# Designing a helical minibinder for UPF0145 protein RBU61_04930

The starting design is an 83-residue minibinder with three helices, set against UPF0145 protein RBU61_04930 from Bacillota. All structures and binding outcomes here are computed, with no measurement behind them.

Target sequence: MISTTTPSIEGRKIVEYKGIIFGEVISGVNFIKDFAAGLTNIFGGRSGSYEGELIESREKAIAEMESRARQIGANAVVGVDVDYEVLGQGNMLMVTASGTAVVIE

Starting binder: SENELVRILRRIRRLLAKMLNILGASEEDEKEVDDTFDRLEDRARDLFKNDLKKYKRVLKKVKKRLKEAEEILKAMEEAAANQ

Here is the predicted structure of the unmutated complex.
């Protein structure tokens, strides 16, 4: 699946608009700790505590958005935007990916 | 003499520390992240000395993570300012 921030994909034709879709992850301090753990994996570390879970809420929000796009028959998402919102008393982070699910040729 | 990967890791460390502060993280959570970066900086120094090919590959990937951290912190600061 192709996901892009642009409204179209150069060289490909949008033949159907399937609708607006979202992916959301609510996280907090664990998001930051997962970001740090993800760097360890880049160095090829073998910490069992870091390999079994979410590393990055942004990637998870995008993956959820893409999964929802596939469920409605899309093969691409255009106009992708990722937002971050501080919730509660400043101790929670919501990561939202949004876009327009489309069929391209 | 100059290890770019260590400099970038230190920059990411500072960005994550700001994020932890915004989220009201405990001292234990801050220390866990700090300890992780102490180890990463040591590994970056080792790679620079001992495996330049892997060093360059890791550097490229970590630069992408730096851009992500900058975008995230900017969004968090904007959200906090609007409350």
């Amino acid at each position: 699946m192709i996901s892009t921030t642009t409204p179209s994909i150069e060289g490909r034709k949008i033949v159907e608009y399937k609708g607006i879709i979202f992916g959301e992850v609510i996280s907090g301090v664990n998001f930051i700790k997962d970001f740090a753990a993800g760097l360890t994996n880049i160095f090829g570390g073998r910490s069992g505590s870091y390999e079994g879970e979410l590393i990055e809420s942004r990637e998870k929000a995008i993956a959820e958005m893409e999964s929802r796009a596939r469920q409605i028959g899309a093969n691409a998402v255009v106009g992708v935007d990722v937002d971050y919102e501080v919730l509660g008393q400043g101790n929670m982070l919501m990561v939202t990916a949004s876009g327009t699910a489309v069929v391209i040729e | 003499s100059e290890n770019e990967l260590v400099r970038i890791l230190r920059r990411i460390r500072r960005l994550l520390a700001k994020m932890l502060n915004i989220l009201g993280a405990s001292e234990e959570d801050e220390k866990e992240v700090d300890d992780t970066f102490d180890r990463l900086e040591d590994r970056a120094r080792d790679l620079f000395k001992n495996d330049l090919k892997k060093y360059k590959r890791v550097l490229k990937k970590v630069k992408k993570r730096l851009k992500e951290a900058e975008e995230i912190l900017k969004a968090m600061e904007e959200a906090a300012a609007n409350q």

The binder gathers around a helical stretch of the target that presents Ile32, Phe35, Leu39, Ile42 and Phe43. Helix 1 lays aliphatic side chains along it, while helix 2 adds packing and salt bridges to the target's Lys33. Helix 3 runs past the target's Ile42 and Phe35 to a strand carrying Tyr84, Glu85 and Val86. Each step mutates the running best, initially this design, and is compared with it.

## Step 1: L16F/M19W/E32D

The binder's Leu16 packs against target Ile32, Phe35 and Ala36, Met19 touches Ile32, and Glu32 pairs with target Lys33. Predicted affinity following L16F/M19W/E32D turns out lower, and the starting design stays.

Phe16 loses Ala36, Trp19 only grazes Ile32, and the shorter Asp32 makes no steady contact. Some packing on target Val86 also goes. The rings may fit poorly, or the lost salt bridge may matter; this step cannot separate the two.

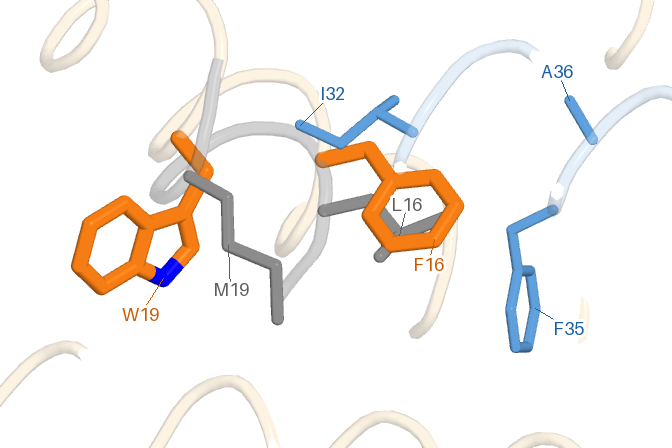
L16F and M19W beside target Ile32, Phe35 and Ala36, with old side chains in gray, new ones in orange and target residues in blue. Here and below, any dashes link polar atoms that lie close in one sampled model; the text follows the consensus of the predictions, so the two can differ.

## Step 2: K54W

Lys54, in binder helix 3, hydrogen-bonds to the backbone of target Phe43. The K54W variant is predicted to engage the target about as strongly as the running best, and is not adopted.

Trp54 rests on the target's loop residue Gly45, so new packing may roughly offset the lost hydrogen bond.

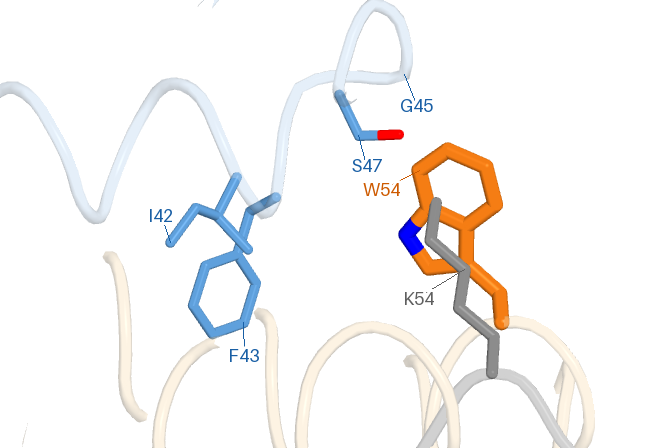
K54W near target Ile42, Phe43, Gly45 and Ser47.

## Step 3: A79S

Ala79, late in binder helix 3, packs against the target's strand residues Glu85 and Val86. For A79S, we'd expect stronger binding, and it becomes the running best.

Ser79 still touches Glu85 and now hydrogen-bonds to the Val86 backbone. A small hydroxyl suits an accessible strand backbone, which probably explains the gain. Elsewhere, binder Arg65 gains a hydrogen bond to the backbone of target Phe35.

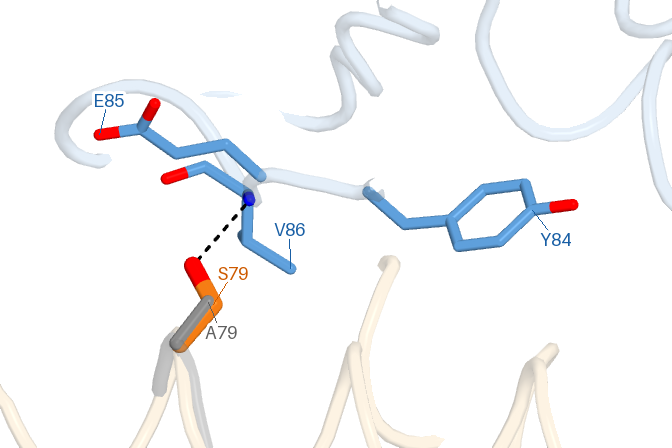
A79S beside target Tyr84, Glu85 and Val86.

## Step 4: D29Y

Asp29, in binder helix 2, touches target Val29 and forms a salt bridge with Lys33. In the model, D29Y makes the binder bind far worse, so Asp29 stays.

Tyr29 packs against target Val29, Asn30 and Lys33 and hydrogen-bonds to the backbone there, but cannot pair with the lysine's charge. Binder Arg65 also loses its salt bridge and backbone hydrogen bond. The added local contacts apparently do not compensate for these polar losses.

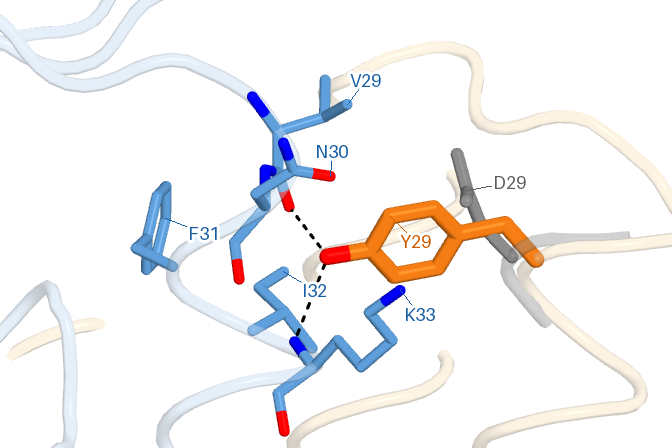
D29Y alongside target Val29, Asn30, Phe31, Ile32 and Lys33.

## Step 5: L5I/R65Y/M76F

The binder's Leu5 touches target Phe43, and Met76 touches target Leu93. Arg65 lies across target Phe35, Leu39 and Ile42, bonding to the Phe35 backbone and pairing with Glu56, though it is also near the like-charged Arg58. The predicted consequence of L5I/R65Y/M76F is greatly weakened binding, and the set is dropped.

Ile5 and Phe76 keep their predecessors' partners. Tyr65 keeps the packing and adds target Gly38, but makes neither polar link, and binder Ser79 loses its hydrogen bond. Losing arginine's combination of a long nonpolar stem and a charged tip is a plausible cause, though it is not isolated.

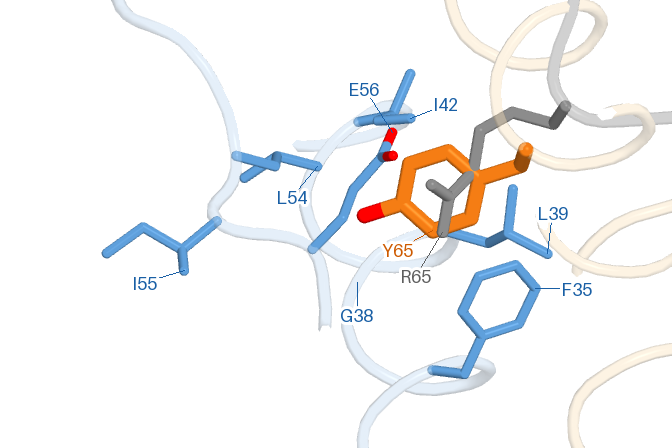
R65Y among target Phe35, Gly38, Leu39, Ile42, Leu54, Ile55 and Glu56.

## Step 6: L5Y/R43M

Binder Leu5 and Arg43 both pack against target Phe43, and the arginine also hydrogen-bonds to its backbone. If you make L5Y/R43M, predicted binding stays about level, and the running best is unchanged.

Both new side chains still touch Phe43, although the hydrogen bond goes and binder Leu9 and Leu47 lose contact with the ring. This end of the interface seems to tolerate some repacking.

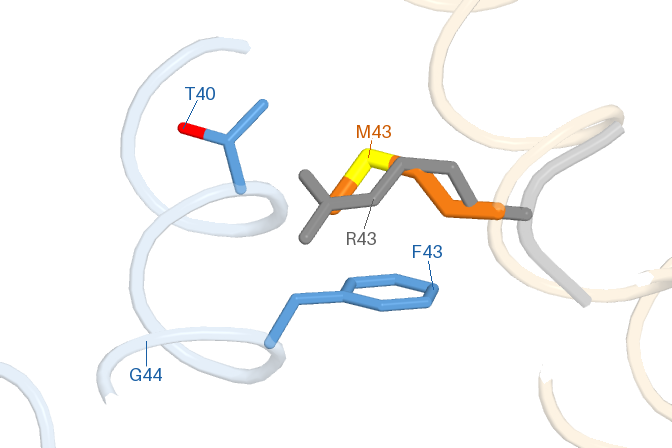
R43M near target Thr40, Phe43 and Gly44.

## Step 7: T36E/K54W

Thr36, in binder helix 2, only brushes target Ala36 and Thr40, while Lys54 bonds to the backbone of target Phe43. Computed affinity following T36E/K54W turns out higher, and both mutations are carried forward.

Glu36 packs against Ala36 and hydrogen-bonds to Thr40, and Trp54 now lies against Phe43. Because K54W alone made little difference in step 2, the longer reach of Glu36 is the likelier source, although that comparison predates Ser79.

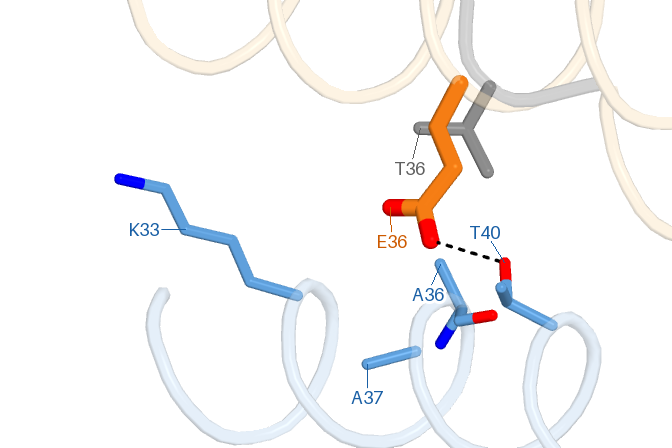
T36E facing target Lys33, Ala36, Ala37 and Thr40.

## Step 8: F37Y/I72E

The binder's Phe37 touches target Leu39, and Ile72 sits against target Phe31, Phe35 and Tyr84. The F37Y/I72E variant is predicted to engage the target far less strongly than the running best, and is set aside.

It cannot be placed reliably on the target, so its contacts are unknown. A carboxylate among aromatic rings would be costly to bury, which makes Glu72 a suspect, but Tyr37 may contribute.

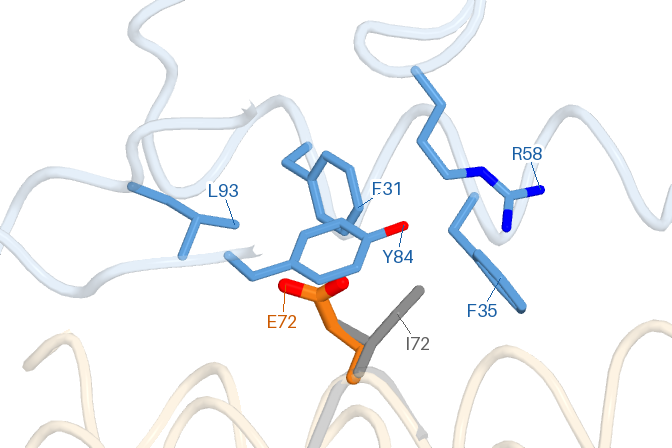
I72E, with the variant laid onto the earlier design's pose, near target Phe31, Phe35, Arg58, Tyr84 and Leu93.

## Step 9: R43E/S79A

Binder Arg43 now only packs against target Phe43, while Ser79 touches target Glu85 and Val86 and bonds to the latter's backbone. For R43E/S79A, we'd expect weaker binding, so neither mutation is kept.

Glu43 still touches Phe43. Ala79 retains Val86 packing but loses Glu85 and the hydrogen bond, and binder Arg65 loses its backbone bond too. This mirrors step 3 and supports a role for the serine hydroxyl, without excluding a cost from Glu43.

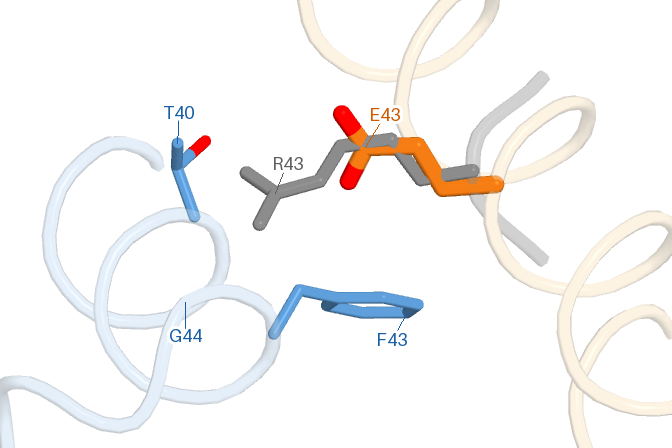
R43E near target Thr40, Phe43 and Gly44.

## Step 10: A25Y/R65Q/I72E

Ala25, in a binder loop, touches target Val29. Arg65 makes its packing and polar links around target Phe35 and Glu56, and Ile72 meets the target's aromatic cluster. By prediction, A25Y/R65Q/I72E makes the binder bind much worse, and the running best stands.

The model finds no dependable arrangement for this complex. I72E is shared with step 8, which adds to the suspicion, but the loss of Arg65's charge or the bulk of Tyr25 could also matter.

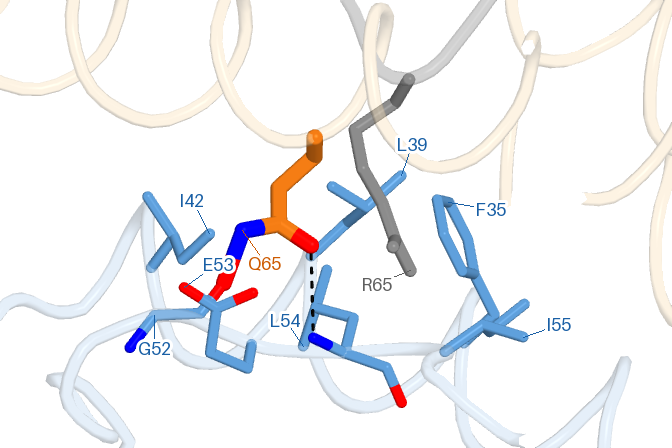
R65Q near target Phe35, Leu39, Ile42, Gly52, Glu53, Leu54 and Ile55.

## Step 11: F37I/A80V

Phe37, in binder helix 2, packs against target Leu39, while Ala80 in helix 3 has no steady target partner. The computed consequence of F37I/A80V is strengthened binding, and the pair joins the running best.

Ile37 scarcely reaches Leu39, but Val80 packs against target Val86, as binder Ile22 now does too. Better nonpolar cover of that strand residue is a reasonable explanation, though Ile37 could also help by altering how the binder's helices pack.

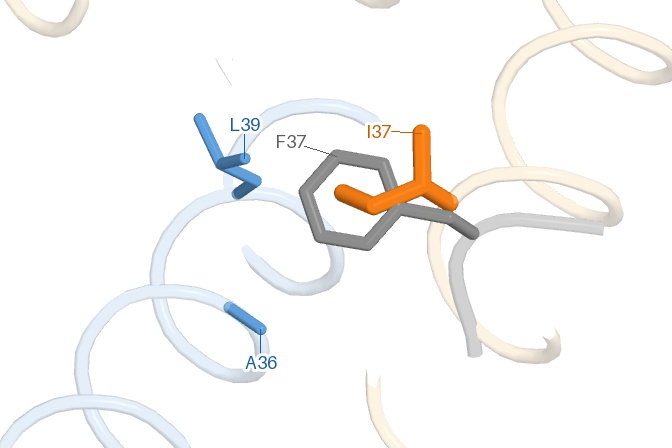
F37I beside target Ala36 and Leu39.

## Step 12: L16Y/E36W/A44W

Binder Leu16 touches target Ile32 and Phe35, Glu36 touches target Ala36 and bonds to Thr40, and Ala44 sits against target Phe43. If you make L16Y/E36W/A44W, predicted binding drops sharply, and the set is discarded.

Tyr16 adds Ala36 and Leu39, and Trp44 keeps Phe43, while Trp36 shifts to target Ala37 without the hydrogen bond. Binder Leu5, Leu9 and Ile12 lose their packing on Phe43 and Leu39. The large rings may wedge the start of helix 1 away from the target.

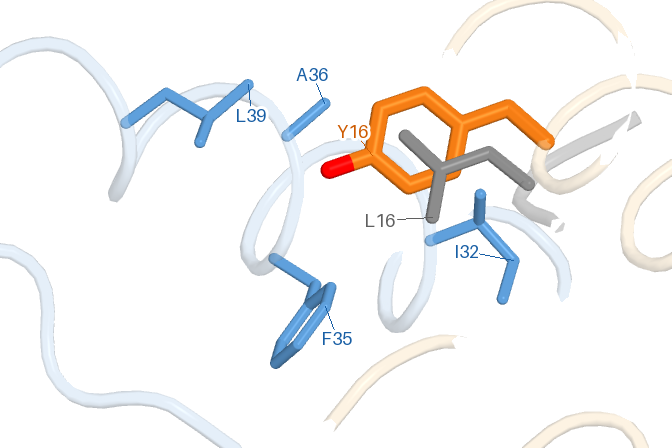
L16Y against target Ile32, Phe35, Ala36 and Leu39.

## Step 13: A25G/E36R/E71Y

The binder's Ala25 touches target Val29, Glu36 contacts target Ala36 and Thr40, and Glu71 has no steady partner. Modelled affinity following A25G/E36R/E71Y turns out higher, and this becomes the running best.

Arg36 keeps both partners, adds target Ala37 and forms a salt bridge with the loop residue Glu51. Tyr71 packs against target Tyr84. Gly25 hardly meets Val29, but binder Leu20 now does. The new charge pair and the aromatic packing are both plausible contributors.

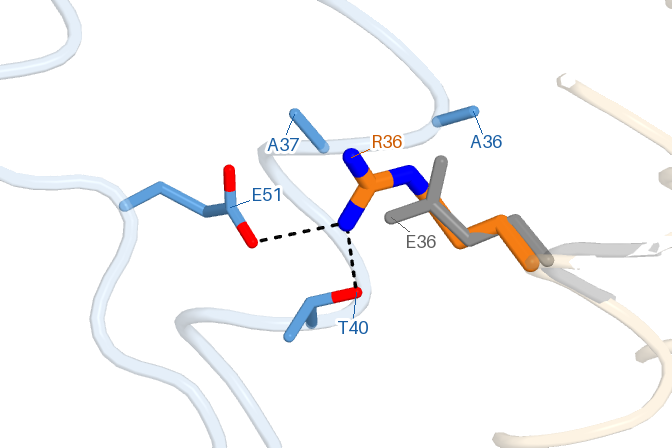
E36R with target Ala36, Ala37, Thr40 and Glu51.

## Step 14: L16V/M19E/L20F

Leu16, Met19 and Leu20 of binder helix 1 all touch target Ile32. Leu16 also meets Phe35 and Ala36, and Leu20 meets Val29. The L16V/M19E/L20F variant is expected to engage the target far less strongly than the running best, and is not retained.

No trustworthy placement emerges. Shortening one side chain, charging another and enlarging a third probably spoils the fit around Ile32, but their shares are unknown.

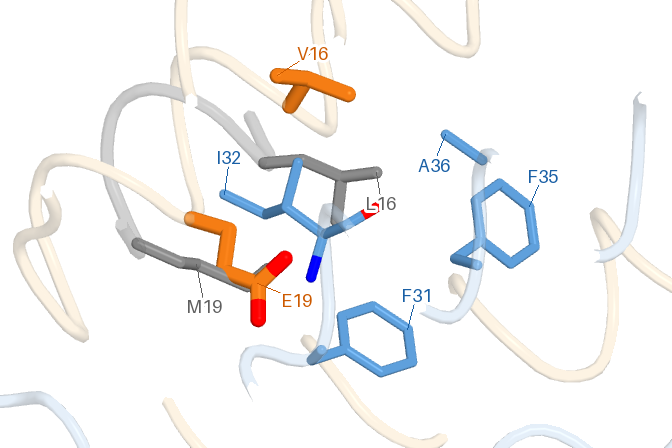
M19E and L16V near target Phe31, Ile32, Phe35 and Ala36.

## Step 15: R36T/A75G

Binder Arg36 spans target Ala36, Ala37, Thr40 and Glu51, and Ala75 packs against target Tyr84. For R36T/A75G, we'd expect weaker binding, so the running best holds.

Thr36 keeps only Ala36, and Gly75 barely reaches Tyr84. The result fits a preference for a long polar side chain at binder position 36, although glycine also removes packing and may loosen helix 3.

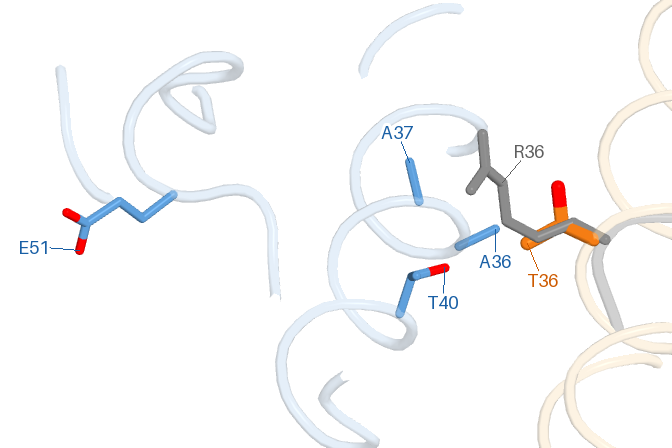
R36T facing target Ala36, Ala37, Thr40 and Glu51.

## Step 16: D29E

Binder Asp29 packs against target Lys33 and pairs with its charge. In the model, D29E makes the binder bind about the same, and Asp29 remains.

Glu29 preserves the salt bridge and adds contact with target Val29. Together with step 4, this suggests that negative charge matters more here than exact length.

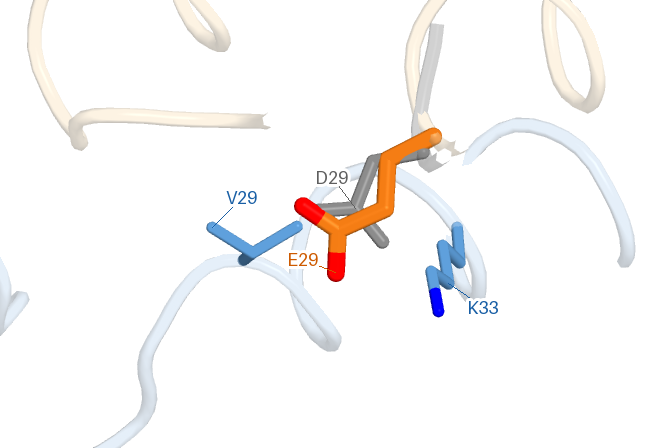
D29E beside target Val29 and Lys33.

## The final design

The best design comes from step 13 and carries A25G/T36R/F37I/K54W/E71Y/A79S/A80V relative to the start. It is predicted to bind far better than the starting design, with a confidently modelled interface.

Final binder: SENELVRILRRIRRLLAKMLNILGGSEEDEKEVDDRIDRLEDRARDLFKNDLKWYKRVLKKVKKRLKEAEYILKAMEESVANQ

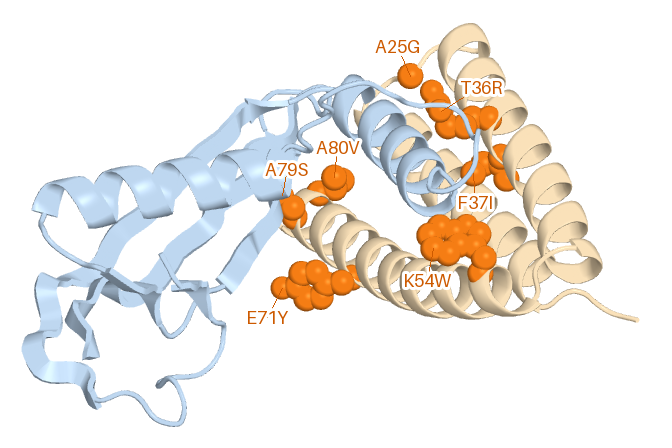
The whole final complex, with the target pale blue, the binder pale orange and the side chains that differ from the start as orange spheres.

## What this target wants

The predictions favor close nonpolar cover of the target's helical face, from Ile32 to Phe43. Binder Leu16, Met19 and Leu20 surround Ile32, while Ile72 meets the target's Phe31, Phe35 and Tyr84. Around target Phe43 there appears to be some freedom at binder positions 5, 43 and 54.

The favored polar contacts are an acid at binder position 29 for target Lys33, a long polar residue at 36 for Thr40, and arginine at 65 for Glu56 and the Phe35 backbone. Arginine at 36 also reaches target Glu51. Along the target's strand, binder Ser79 supplies a backbone hydrogen bond, with Val80 on Val86 and Tyr71 on Tyr84.

The predictions argue against an aromatic at binder position 29. They also caution against large rings at 16, charge at 19 or 72, and removal of Arg65, though those changes appear only in combinations. Added contacts are a poor guide when they come at the expense of a salt bridge or a neighboring helix's packing.